Antibody mutations against a Brachyspira nuclease

A methionine at the end of a short helix marks this site on a Brachyspira nuclease, with a lysine-rich loop nearby. The binder is an antibody Fv, and residues are numbered sequentially along each chain shown. All structures and outcomes here come from computational prediction, and none has been checked by experiment.

Target sequence: MKIFKFLFLLLLISHLSYSQDKTVYITEKGKKYHRQYCRTTKNSNTTAISLSKAKSMGYSVCKVCNP

Starting antibody: VH: QVQLVQSGAEVKKPGSSVKVSCKASGGTFSNVGFGWVRQAPGQGLEWVGSVFASEGDTNYARKFQGRVTITADKSSNIAYMELTSLRFEDTAVYYCARSKTEDDDGEGGGFSHALDVWGQGTTVTVSS VL: QSALTQPPSASGSPGQSVTISCTGTYNGVVNLDFVSWYQQHAGKVPKLMIFEVSKRPSGVPDRFSGSKSGNTASLTVSGLQAEDEADYYCSSLVIKLIEYVFGGGTKLTVL

Predicted complex (target, then binder):
Amino acid sequence: MKIFKFLFLLLLISHLSYSQDKTVYITEKGKKYHRQYCRTTKNSNTTAISLSKAKSMGYSVCKVCNP
Amino acid sequence: QVQLVQSGAEVKKPGSSVKVSCKASGGTFSNVGFGWVRQAPGQGLEWVGSVFASEGDTNYARKFQGRVTITADKSSNIAYMELTSLRFEDTAVYYCARSKTEDDDGEGGGFSHALDVWGQGTTVTVSS
Amino acid sequence: QSALTQPPSASGSPGQSVTISCTGTYNGVVNLDFVSWYQQHAGKVPKLMIFEVSKRPSGVPDRFSGSKSGNTASLTVSGLQAEDEADYYCSSLVIKLIEYVFGGGTKLTVL
Repeated sequence: MKIFKFLFLLLLISHLSYSQDKTVYITEKGKKYHRQYCRTTKNSNTTAISLSKAKSMGYSVCKVCNP
Repeated sequence: QVQLVQSGAEVKKPGSSVKVSCKASGGTFSNVGFGWVRQAPGQGLEWVGSVFASEGDTNYARKFQGRVTITADKSSNIAYMELTSLRFEDTAVYYCARSKTEDDDGEGGGFSHALDVWGQGTTVTVSS
Repeated sequence: QSALTQPPSASGSPGQSVTISCTGTYNGVVNLDFVSWYQQHAGKVPKLMIFEVSKRPSGVPDRFSGSKSGNTASLTVSGLQAEDEADYYCSSLVIKLIEYVFGGGTKLTVL
């Protein structure tokens, strides 16, 4: 009983942390943010950025990889 | 036509804090960014940070990280910049400015890095 | 010390063309595809003149033009007029810092 409640709480904490501060990827010339290995960026250098920073700088979601 | 009206001039002591407001009227408050740019007397323009107005996402220049908080209240159409632990070199005019809307990518609701509407500026003077 | 370098001054006579440069200080750190140019008259707020290298907002005369080559963006003011006397700032994104930066500004004097 107590072990299940503890595991459930750990899953909730990890899920909330992941969904709030997600790493996405931008390219030098693009206006989109991507998953790390998006097919549209395979020939470009990418830079890791937090999702919040990307949005605040005007980047929009890549519809190909749906990060 | 969008107008940005900022709060009035402030005189502050070192170590204190200031919070500048920027009220947007006319035009859209959604899917735009607000930038804060300062200009010390006789000096150039310096980016402080930005916020995505709809969701409150922020990015700050590393120089101000830990001392600045930028927020946007979309219910009132007011953006705010708070700067803490004020120093003499923080004496400047603080501008708010709105991003130009993106005209070539409409997908996903991005916006331009360019700032096309500027507030009148708020003079902050840090003196003892 | 900005990642974008501008000459501190430039000058020209009425009717001439003047070009103001904006150079990235580190190899490829600054993304000049997002460069903007702002005009600021003494005691006034900045005004956007050029965005995305060469695009002109509505209401900006076509004698203001922008370009880039290599690690340098340029603002050209043709048919120079007295009211063009102002400070001019370039700005862009520094990708590796994920920050906007402004150049140090150029004071344009009309002789």

At the outset, heavy-chain CDR-H2 lies along the target's helix at Ser52, Lys53, Lys55 and Ser56, while CDR-H3 meets Met57 and the turn beyond it. The light chain faces the loop from Glu28 to Lys31 and the strand residues Thr47 and Ile49. Each variant is compared with the parent, the best design up to that point.

1. With heavy-chain Asn59 to Thr and light-chain Phe34 to Leu, predicted binding is about the same. Thr59 still hydrogen-bonds to the target's Ser56 and touches Met57, but no longer reaches Lys53. Leu34 only grazes Lys31, where the phenyl ring lay against it. Neighbouring contacts come and go, perhaps evening things out, and the parent stays.

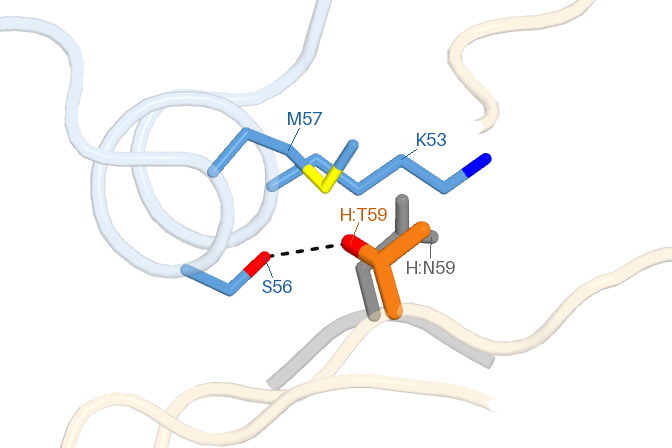
Heavy-chain Asn59 to Thr beside target Lys53, Ser56 and Met57, with the old side chain gray, the new one orange and the target blue. Only one of the repeated predictions is pictured each time, with dashes for its possible hydrogen bonds; the text counts only contacts that most of the models share.

2. Mutating heavy-chain Phe111 to His gives a variant that is predicted to bind worse. In the parent, this CDR-H3 residue covers the target's Ser56, Met57 and Gly58 and makes a main-chain hydrogen bond with Gly58. The variant has no reliable placement on the target. A smaller, more polar ring probably suits this surface less well, so Phe111 is kept.

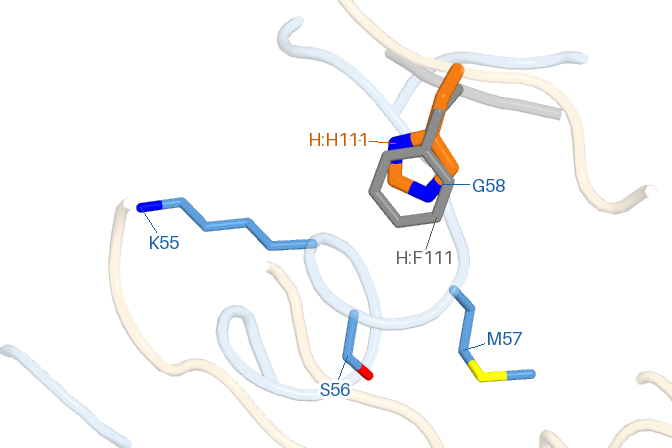
Heavy-chain Phe111 to His, with target Lys55, Ser56, Met57 and Gly58.

3. Heavy-chain Gly109 to Thr, paired with light-chain Ile95 to Gly, is predicted to bind worse. Gly109 only brushes the target's Ser60, while Ile95 in CDR-L3 rests on Thr47. The new complex is too uncertain to read. Stripping away the isoleucine side chain or crowding CDR-H3 could each be responsible, and neither mutation is retained.

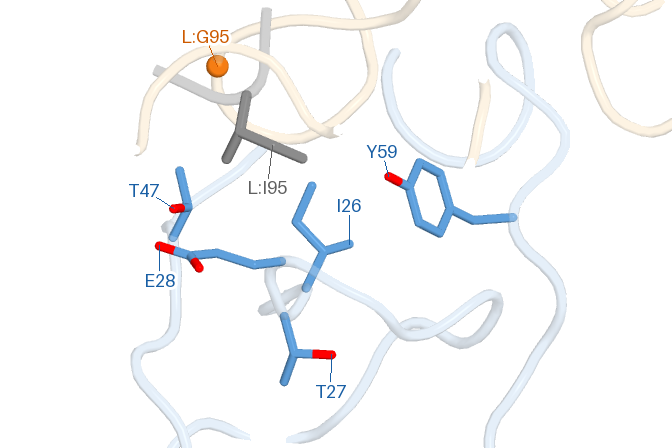
Light-chain Ile95 to Gly, overlaid on the parent's pose near target Ile26, Thr27, Glu28, Thr47 and Tyr59.

4. Heavy-chain Thr58 to Asp leaves predicted binding essentially unchanged. Either side chain only skims the target's Ser52, Lys53 and Ser56, and the new carboxylate finds no salt bridge. This CDR-H2 position seems too peripheral to exploit the nearby lysine, and the parent stands.

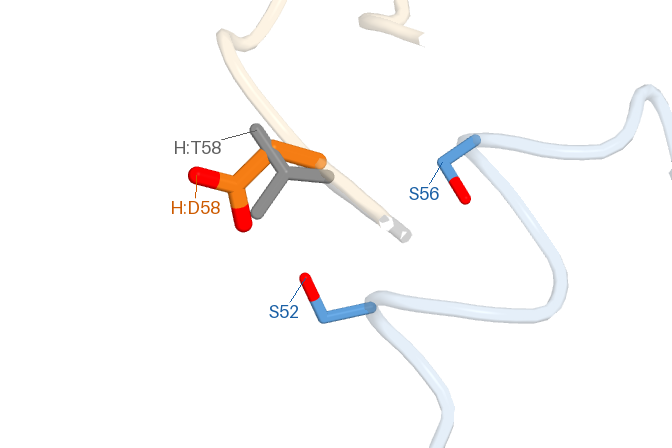
Heavy-chain Thr58 to Asp, with target Ser52 and Ser56.

5. A variant carrying heavy-chain Ser50 to Thr and light-chain Asp33 to Arg is predicted to bind worse. The original residues make only glancing contact, Ser50 with the target's Ser56 and Asp33 with its Lys29, and the variant yields no trustworthy pose. Arginine beside a lysine-rich loop may be repelled, though the threonine could also contribute. Both are dropped.

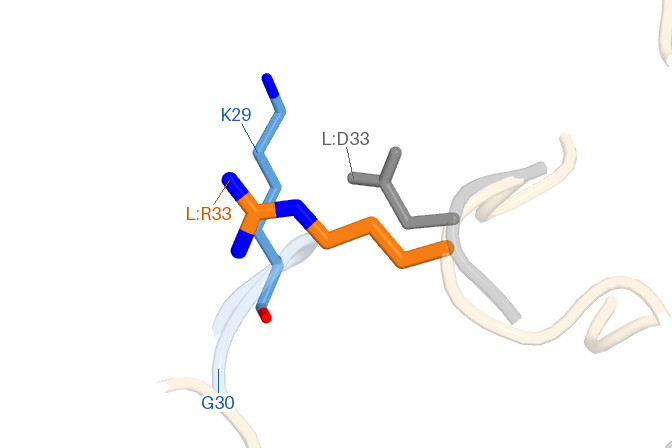
Light-chain Asp33 to Arg, overlaid on the parent's pose near target Lys29 and Gly30.

6. Light-chain Asp33 to Tyr is predicted to bind better. Where the aspartate hardly reached the target's Lys29, the tyrosine lies against both Glu28 and Lys29. Those charged side chains have aliphatic stems, which plausibly offer a ring more than they offer a short carboxylate. Light-chain Leu93 loses its contact with target Tyr59, but the variant becomes the parent.

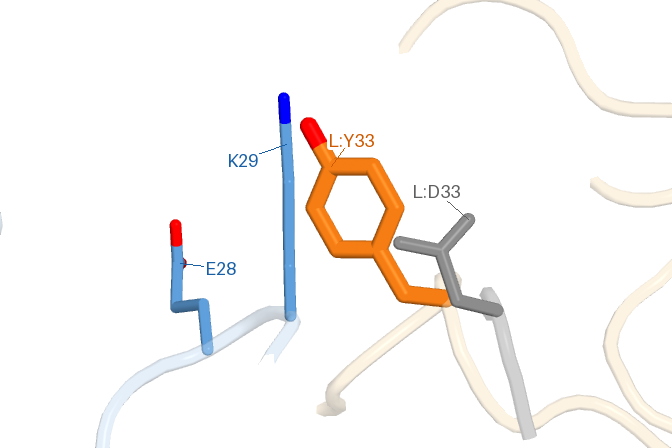
Light-chain Asp33 to Tyr, with target Glu28 and Lys29.

7. Together, heavy-chain Glu102 to Asn and light-chain Asn31 to Asp give a variant predicted to bind better. The local contacts do not explain this. Position 102 gives up a salt bridge with the target's Lys31, and light-chain position 31 trades a hydrogen bond to the Glu28 backbone for packing that brings two negative charges close. Light-chain Leu93 does gain contact with target Met57, so a small resettling may help. Both mutations are carried forward.

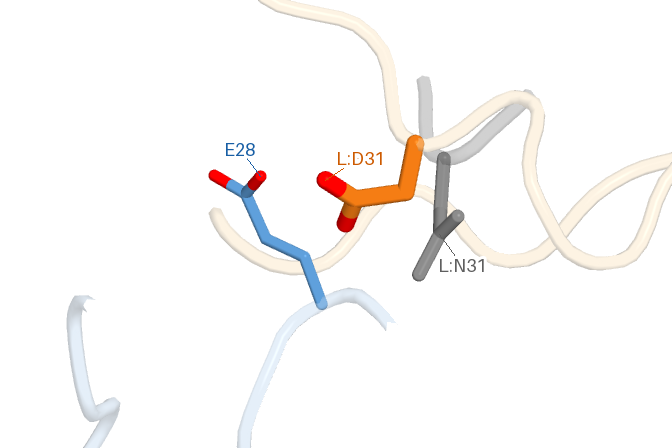
Light-chain Asn31 to Asp, with target Glu28.

8. The CDR-L3 pair, light-chain Leu93 to Phe and Ile98 to Pro, is predicted to bind better. Phe93 reaches the target's Tyr59 as well as Met57, while Pro98 keeps Ile49 and lets go of Met57. Heavy-chain Trp47 regains its contact with Met57 and Asn59 its backbone hydrogen bond to Ser56, although heavy-chain Asp105 loses a salt bridge to target Lys32. Fuller aromatic packing around the methionine, a stiffer loop, or both may be at work. This is the new parent.

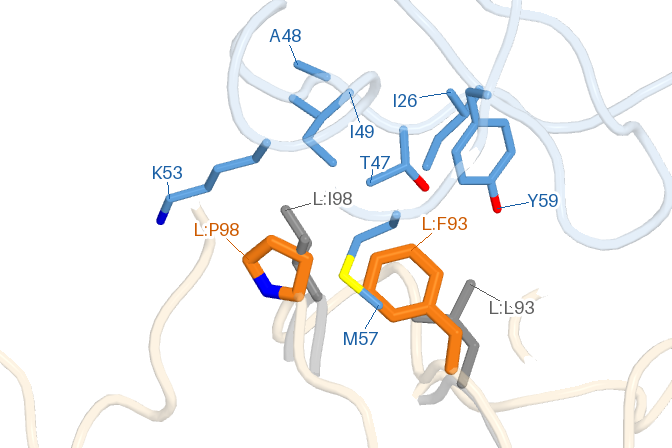
Light-chain Leu93 to Phe and Ile98 to Pro, with target Ile26, Thr47, Ala48, Ile49, Lys53, Met57 and Tyr59.

9. Changing the same positions again, light-chain Phe93 to Trp and Pro98 to Gln, gives a variant predicted to bind far worse. It finds no dependable pose. The indole may be too large for the space beside the target's Met57 and Tyr59, or glutamine too polar and flexible against Ile49. Phe93 and Pro98 remain.

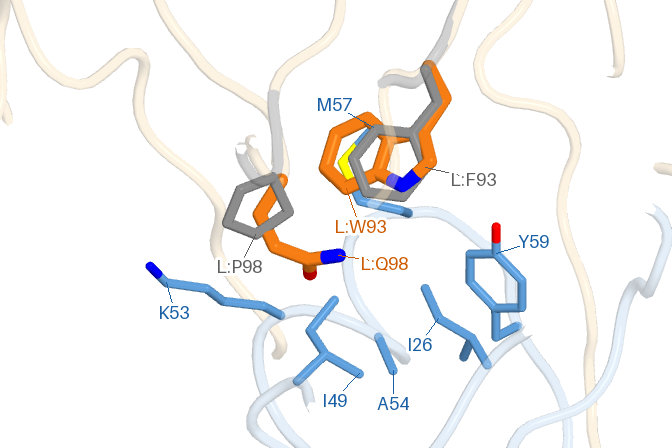
Light-chain Phe93 to Trp and Pro98 to Gln, overlaid on the parent's pose near target Ile26, Ile49, Lys53, Ala54, Met57 and Tyr59.

10. With heavy-chain Gly109 to Glu and Phe111 to Ile, the antibody is predicted to bind far worse. Its placement is uncertain. Isoleucine is hydrophobic but branched, and may not reproduce the flat cover that Phe111 gives the target's Ser56 to Gly58. The added charge near Ser60 could also matter, and the pair is discarded.

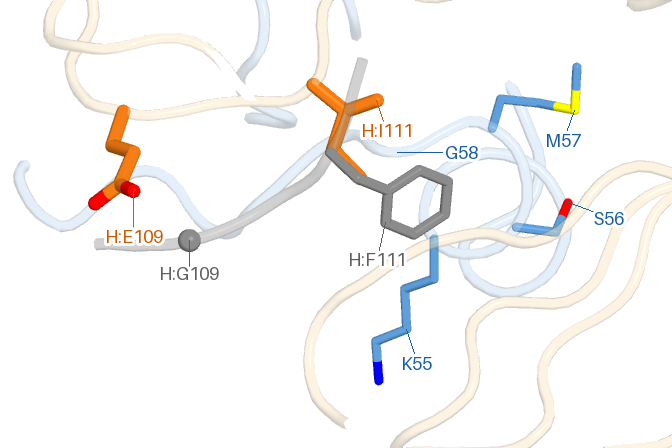
Heavy-chain Phe111 to Ile and Gly109 to Glu, with target Lys55, Ser56, Met57 and Gly58.

11. Heavy-chain Glu55 to Asp combined with Phe111 to His is predicted to bind far worse. No clear binding mode emerges. The histidine was already unfavorable alone, and shortening the acid may also strain its salt bridge with the target's Lys55. The parent is unchanged.

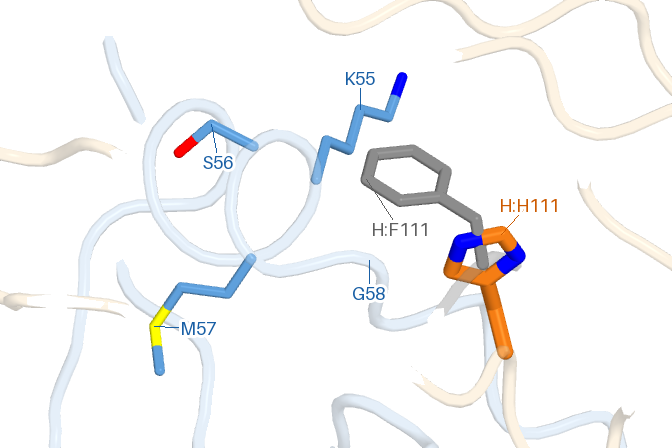
Heavy-chain Phe111 to His beside target Lys55, Ser56, Met57 and Gly58.

12. The variant with heavy-chain Asn102 to Ser and light-chain Tyr33 to Phe is predicted to bind far worse. Phe33 still lies on the target's Glu28 and Lys29, Ser102 loses only a faint touch on Lys31, and heavy-chain Asp104 even gains a salt bridge to that lysine. These contacts do not account for the drop. The tyrosine hydroxyl or the asparagine's effect on loop shape may matter, and both residues stay.

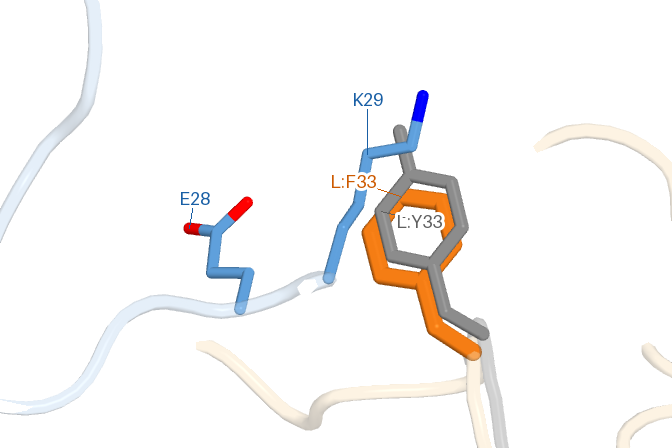
Light-chain Tyr33 to Phe, with target Glu28 and Lys29.

13. Introducing heavy-chain Gly109 to Tyr and light-chain Tyr33 to Lys gives a variant predicted to bind far worse. The complex cannot be modelled with confidence. Lysine replaces the ring on the target's Glu28 and Lys29 with a positive charge beside an already basic loop, while tyrosine adds bulk near Ser60. Either could hurt, and neither is adopted.

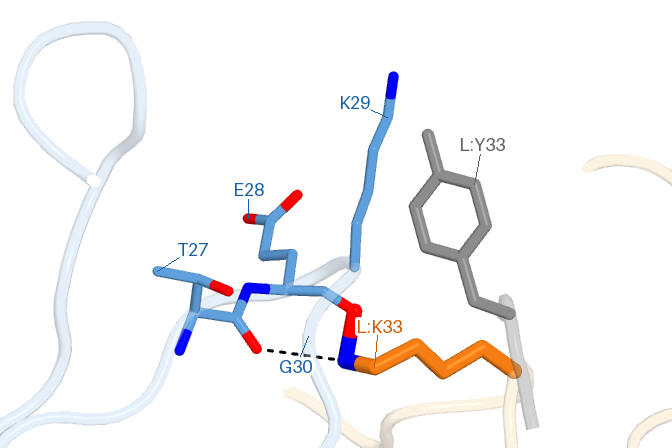
Light-chain Tyr33 to Lys, with target Thr27, Glu28, Lys29 and Gly30.

14. Light-chain Asp31 to Pro, together with light-chain Tyr100 to Trp, is predicted to bind worse. Pro31 sits against the target's Glu28, which the aspartate by now only grazes, and Trp100 touches Met57 as the tyrosine did. No lost contact explains the result, though a constrained CDR-L1 or crowding near the methionine might. The parent is retained.

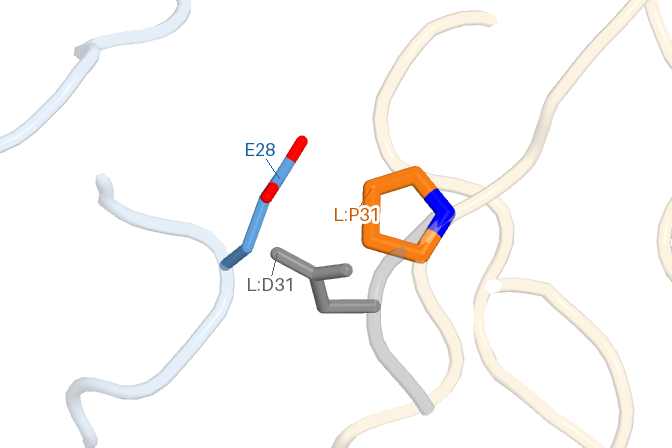
Light-chain Asp31 to Pro, with target Glu28.

15. When heavy-chain Phe111 to Ile is joined by light-chain Phe34 to Tyr, the variant is predicted to bind far worse. It has no well-defined pose. Loss of the ring over the target's Ser56 to Gly58 is the likelier cause, given the other substitutions there. Still, Phe34 lies against target Lys29, Gly30 and Lys31, where a hydroxyl might not fit. Both phenylalanines are kept.

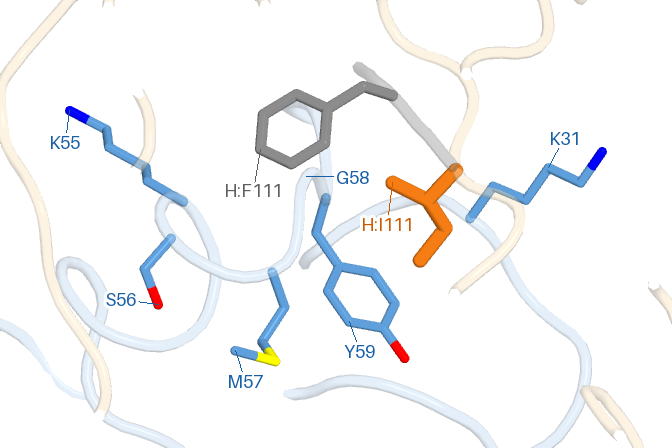
Heavy-chain Phe111 to Ile, with target Lys31, Lys55, Ser56, Met57, Gly58 and Tyr59.

16. Heavy-chain Phe52 to Tyr with Gly109 to Pro is predicted to bind about as well as the parent. Tyr52 preserves the packing on the target's Lys55, and Pro109 adds contacts with Lys55, Gly58 and Tyr59. Heavy-chain Trp47 slips off Met57, possibly cancelling the gain. Position 109 therefore need not be glycine, at least in this pairing, but the parent stays.

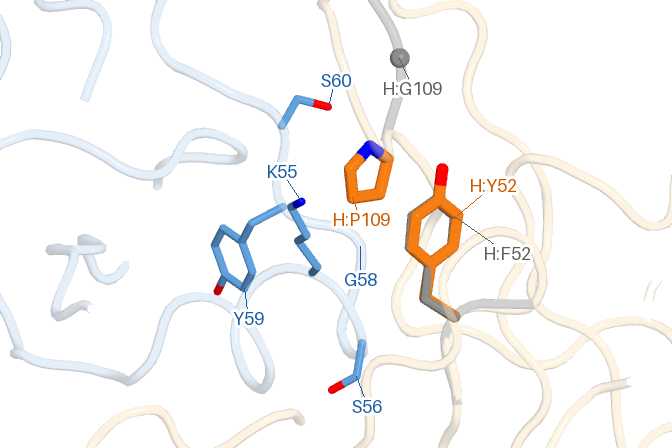
Heavy-chain Gly109 to Pro and Phe52 to Tyr, with the parent overlaid on the variant's pose near target Lys55, Ser56, Gly58, Tyr59 and Ser60.

17. On its own, heavy-chain Phe52 to Trp is predicted to bind far worse. The indole still rests on the target's Lys55, but heavy-chain Phe111 loses its packing on Ser56 and Gly58 and its main-chain hydrogen bond. The larger ring apparently dislodges that part of CDR-H3, so Phe52 remains.

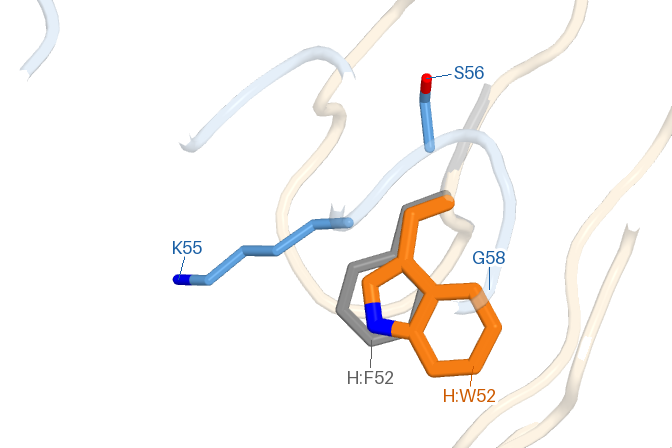
Heavy-chain Phe52 to Trp, with target Lys55, Ser56 and Gly58.

18. The single mutation light-chain Tyr33 to Arg is predicted to bind far worse, and is not kept. No credible pose forms. Arginine could in principle pair with the target's Glu28, but losing the ring and placing a positive charge near Lys29 probably outweighs that, in line with the other variants carrying a basic residue here.

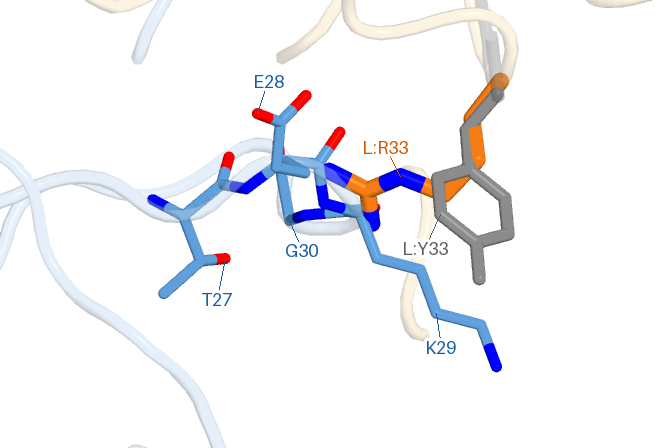
Light-chain Tyr33 to Arg, overlaid on the parent's pose near target Thr27, Glu28, Lys29 and Gly30.

The best design overall is variant 8, which is predicted to bind far better than the starting antibody and has a confidently modelled interface. It carries heavy-chain Glu102 to Asn and light-chain Asn31 to Asp, Asp33 to Tyr, Leu93 to Phe and Ile98 to Pro.

Final antibody: VH: QVQLVQSGAEVKKPGSSVKVSCKASGGTFSNVGFGWVRQAPGQGLEWVGSVFASEGDTNYARKFQGRVTITADKSSNIAYMELTSLRFEDTAVYYCARSKTNDDDGEGGGFSHALDVWGQGTTVTVSS VL: QSALTQPPSASGSPGQSVTISCTGTYNGVVDLYFVSWYQQHAGKVPKLMIFEVSKRPSGVPDRFSGSKSGNTASLTVSGLQAEDEADYYCSSFVIKLPEYVFGGGTKLTVL

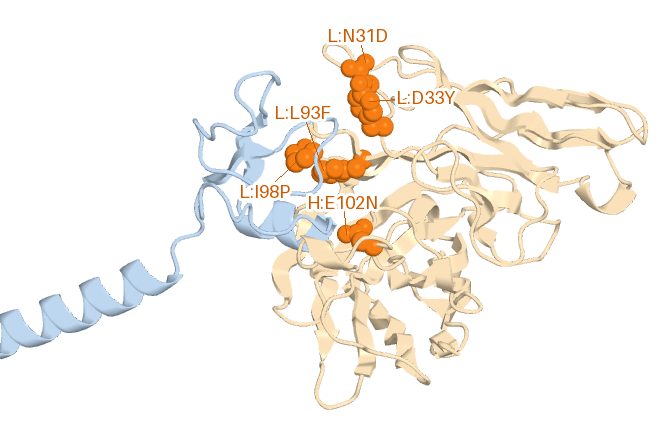
The whole final complex, with the target pale blue, the antibody pale orange and the side chains that differ from the start as orange spheres.

The predictions favor an aromatic enclosure for the target's Met57, built from heavy-chain Trp47, Phe111 and His113 and light-chain Phe93 and Tyr100. Heavy-chain position 111 does best as phenylalanine, with its backbone bonded to target Gly58. Along the helix, target Lys55 takes a six-membered ring at heavy-chain position 52 and a salt bridge from Glu55, while heavy-chain Asp57 and Asn59 hydrogen-bond to target Ser52 and Ser56.

On the basic loop, the predictions favor light-chain Tyr33 across the target's Glu28 and Lys29, in a design where light-chain Phe34 and Glu52 meet Lys31. Compact nonpolar residues, light-chain Ile95 and Pro98, cover the strands. The changes to avoid are a positive charge at light-chain position 33, tryptophan at heavy-chain position 52 and replacement of heavy-chain Phe111 by histidine or, probably, isoleucine. Tryptophan at light-chain position 93 or 100 is also suspect, although neither was tried alone.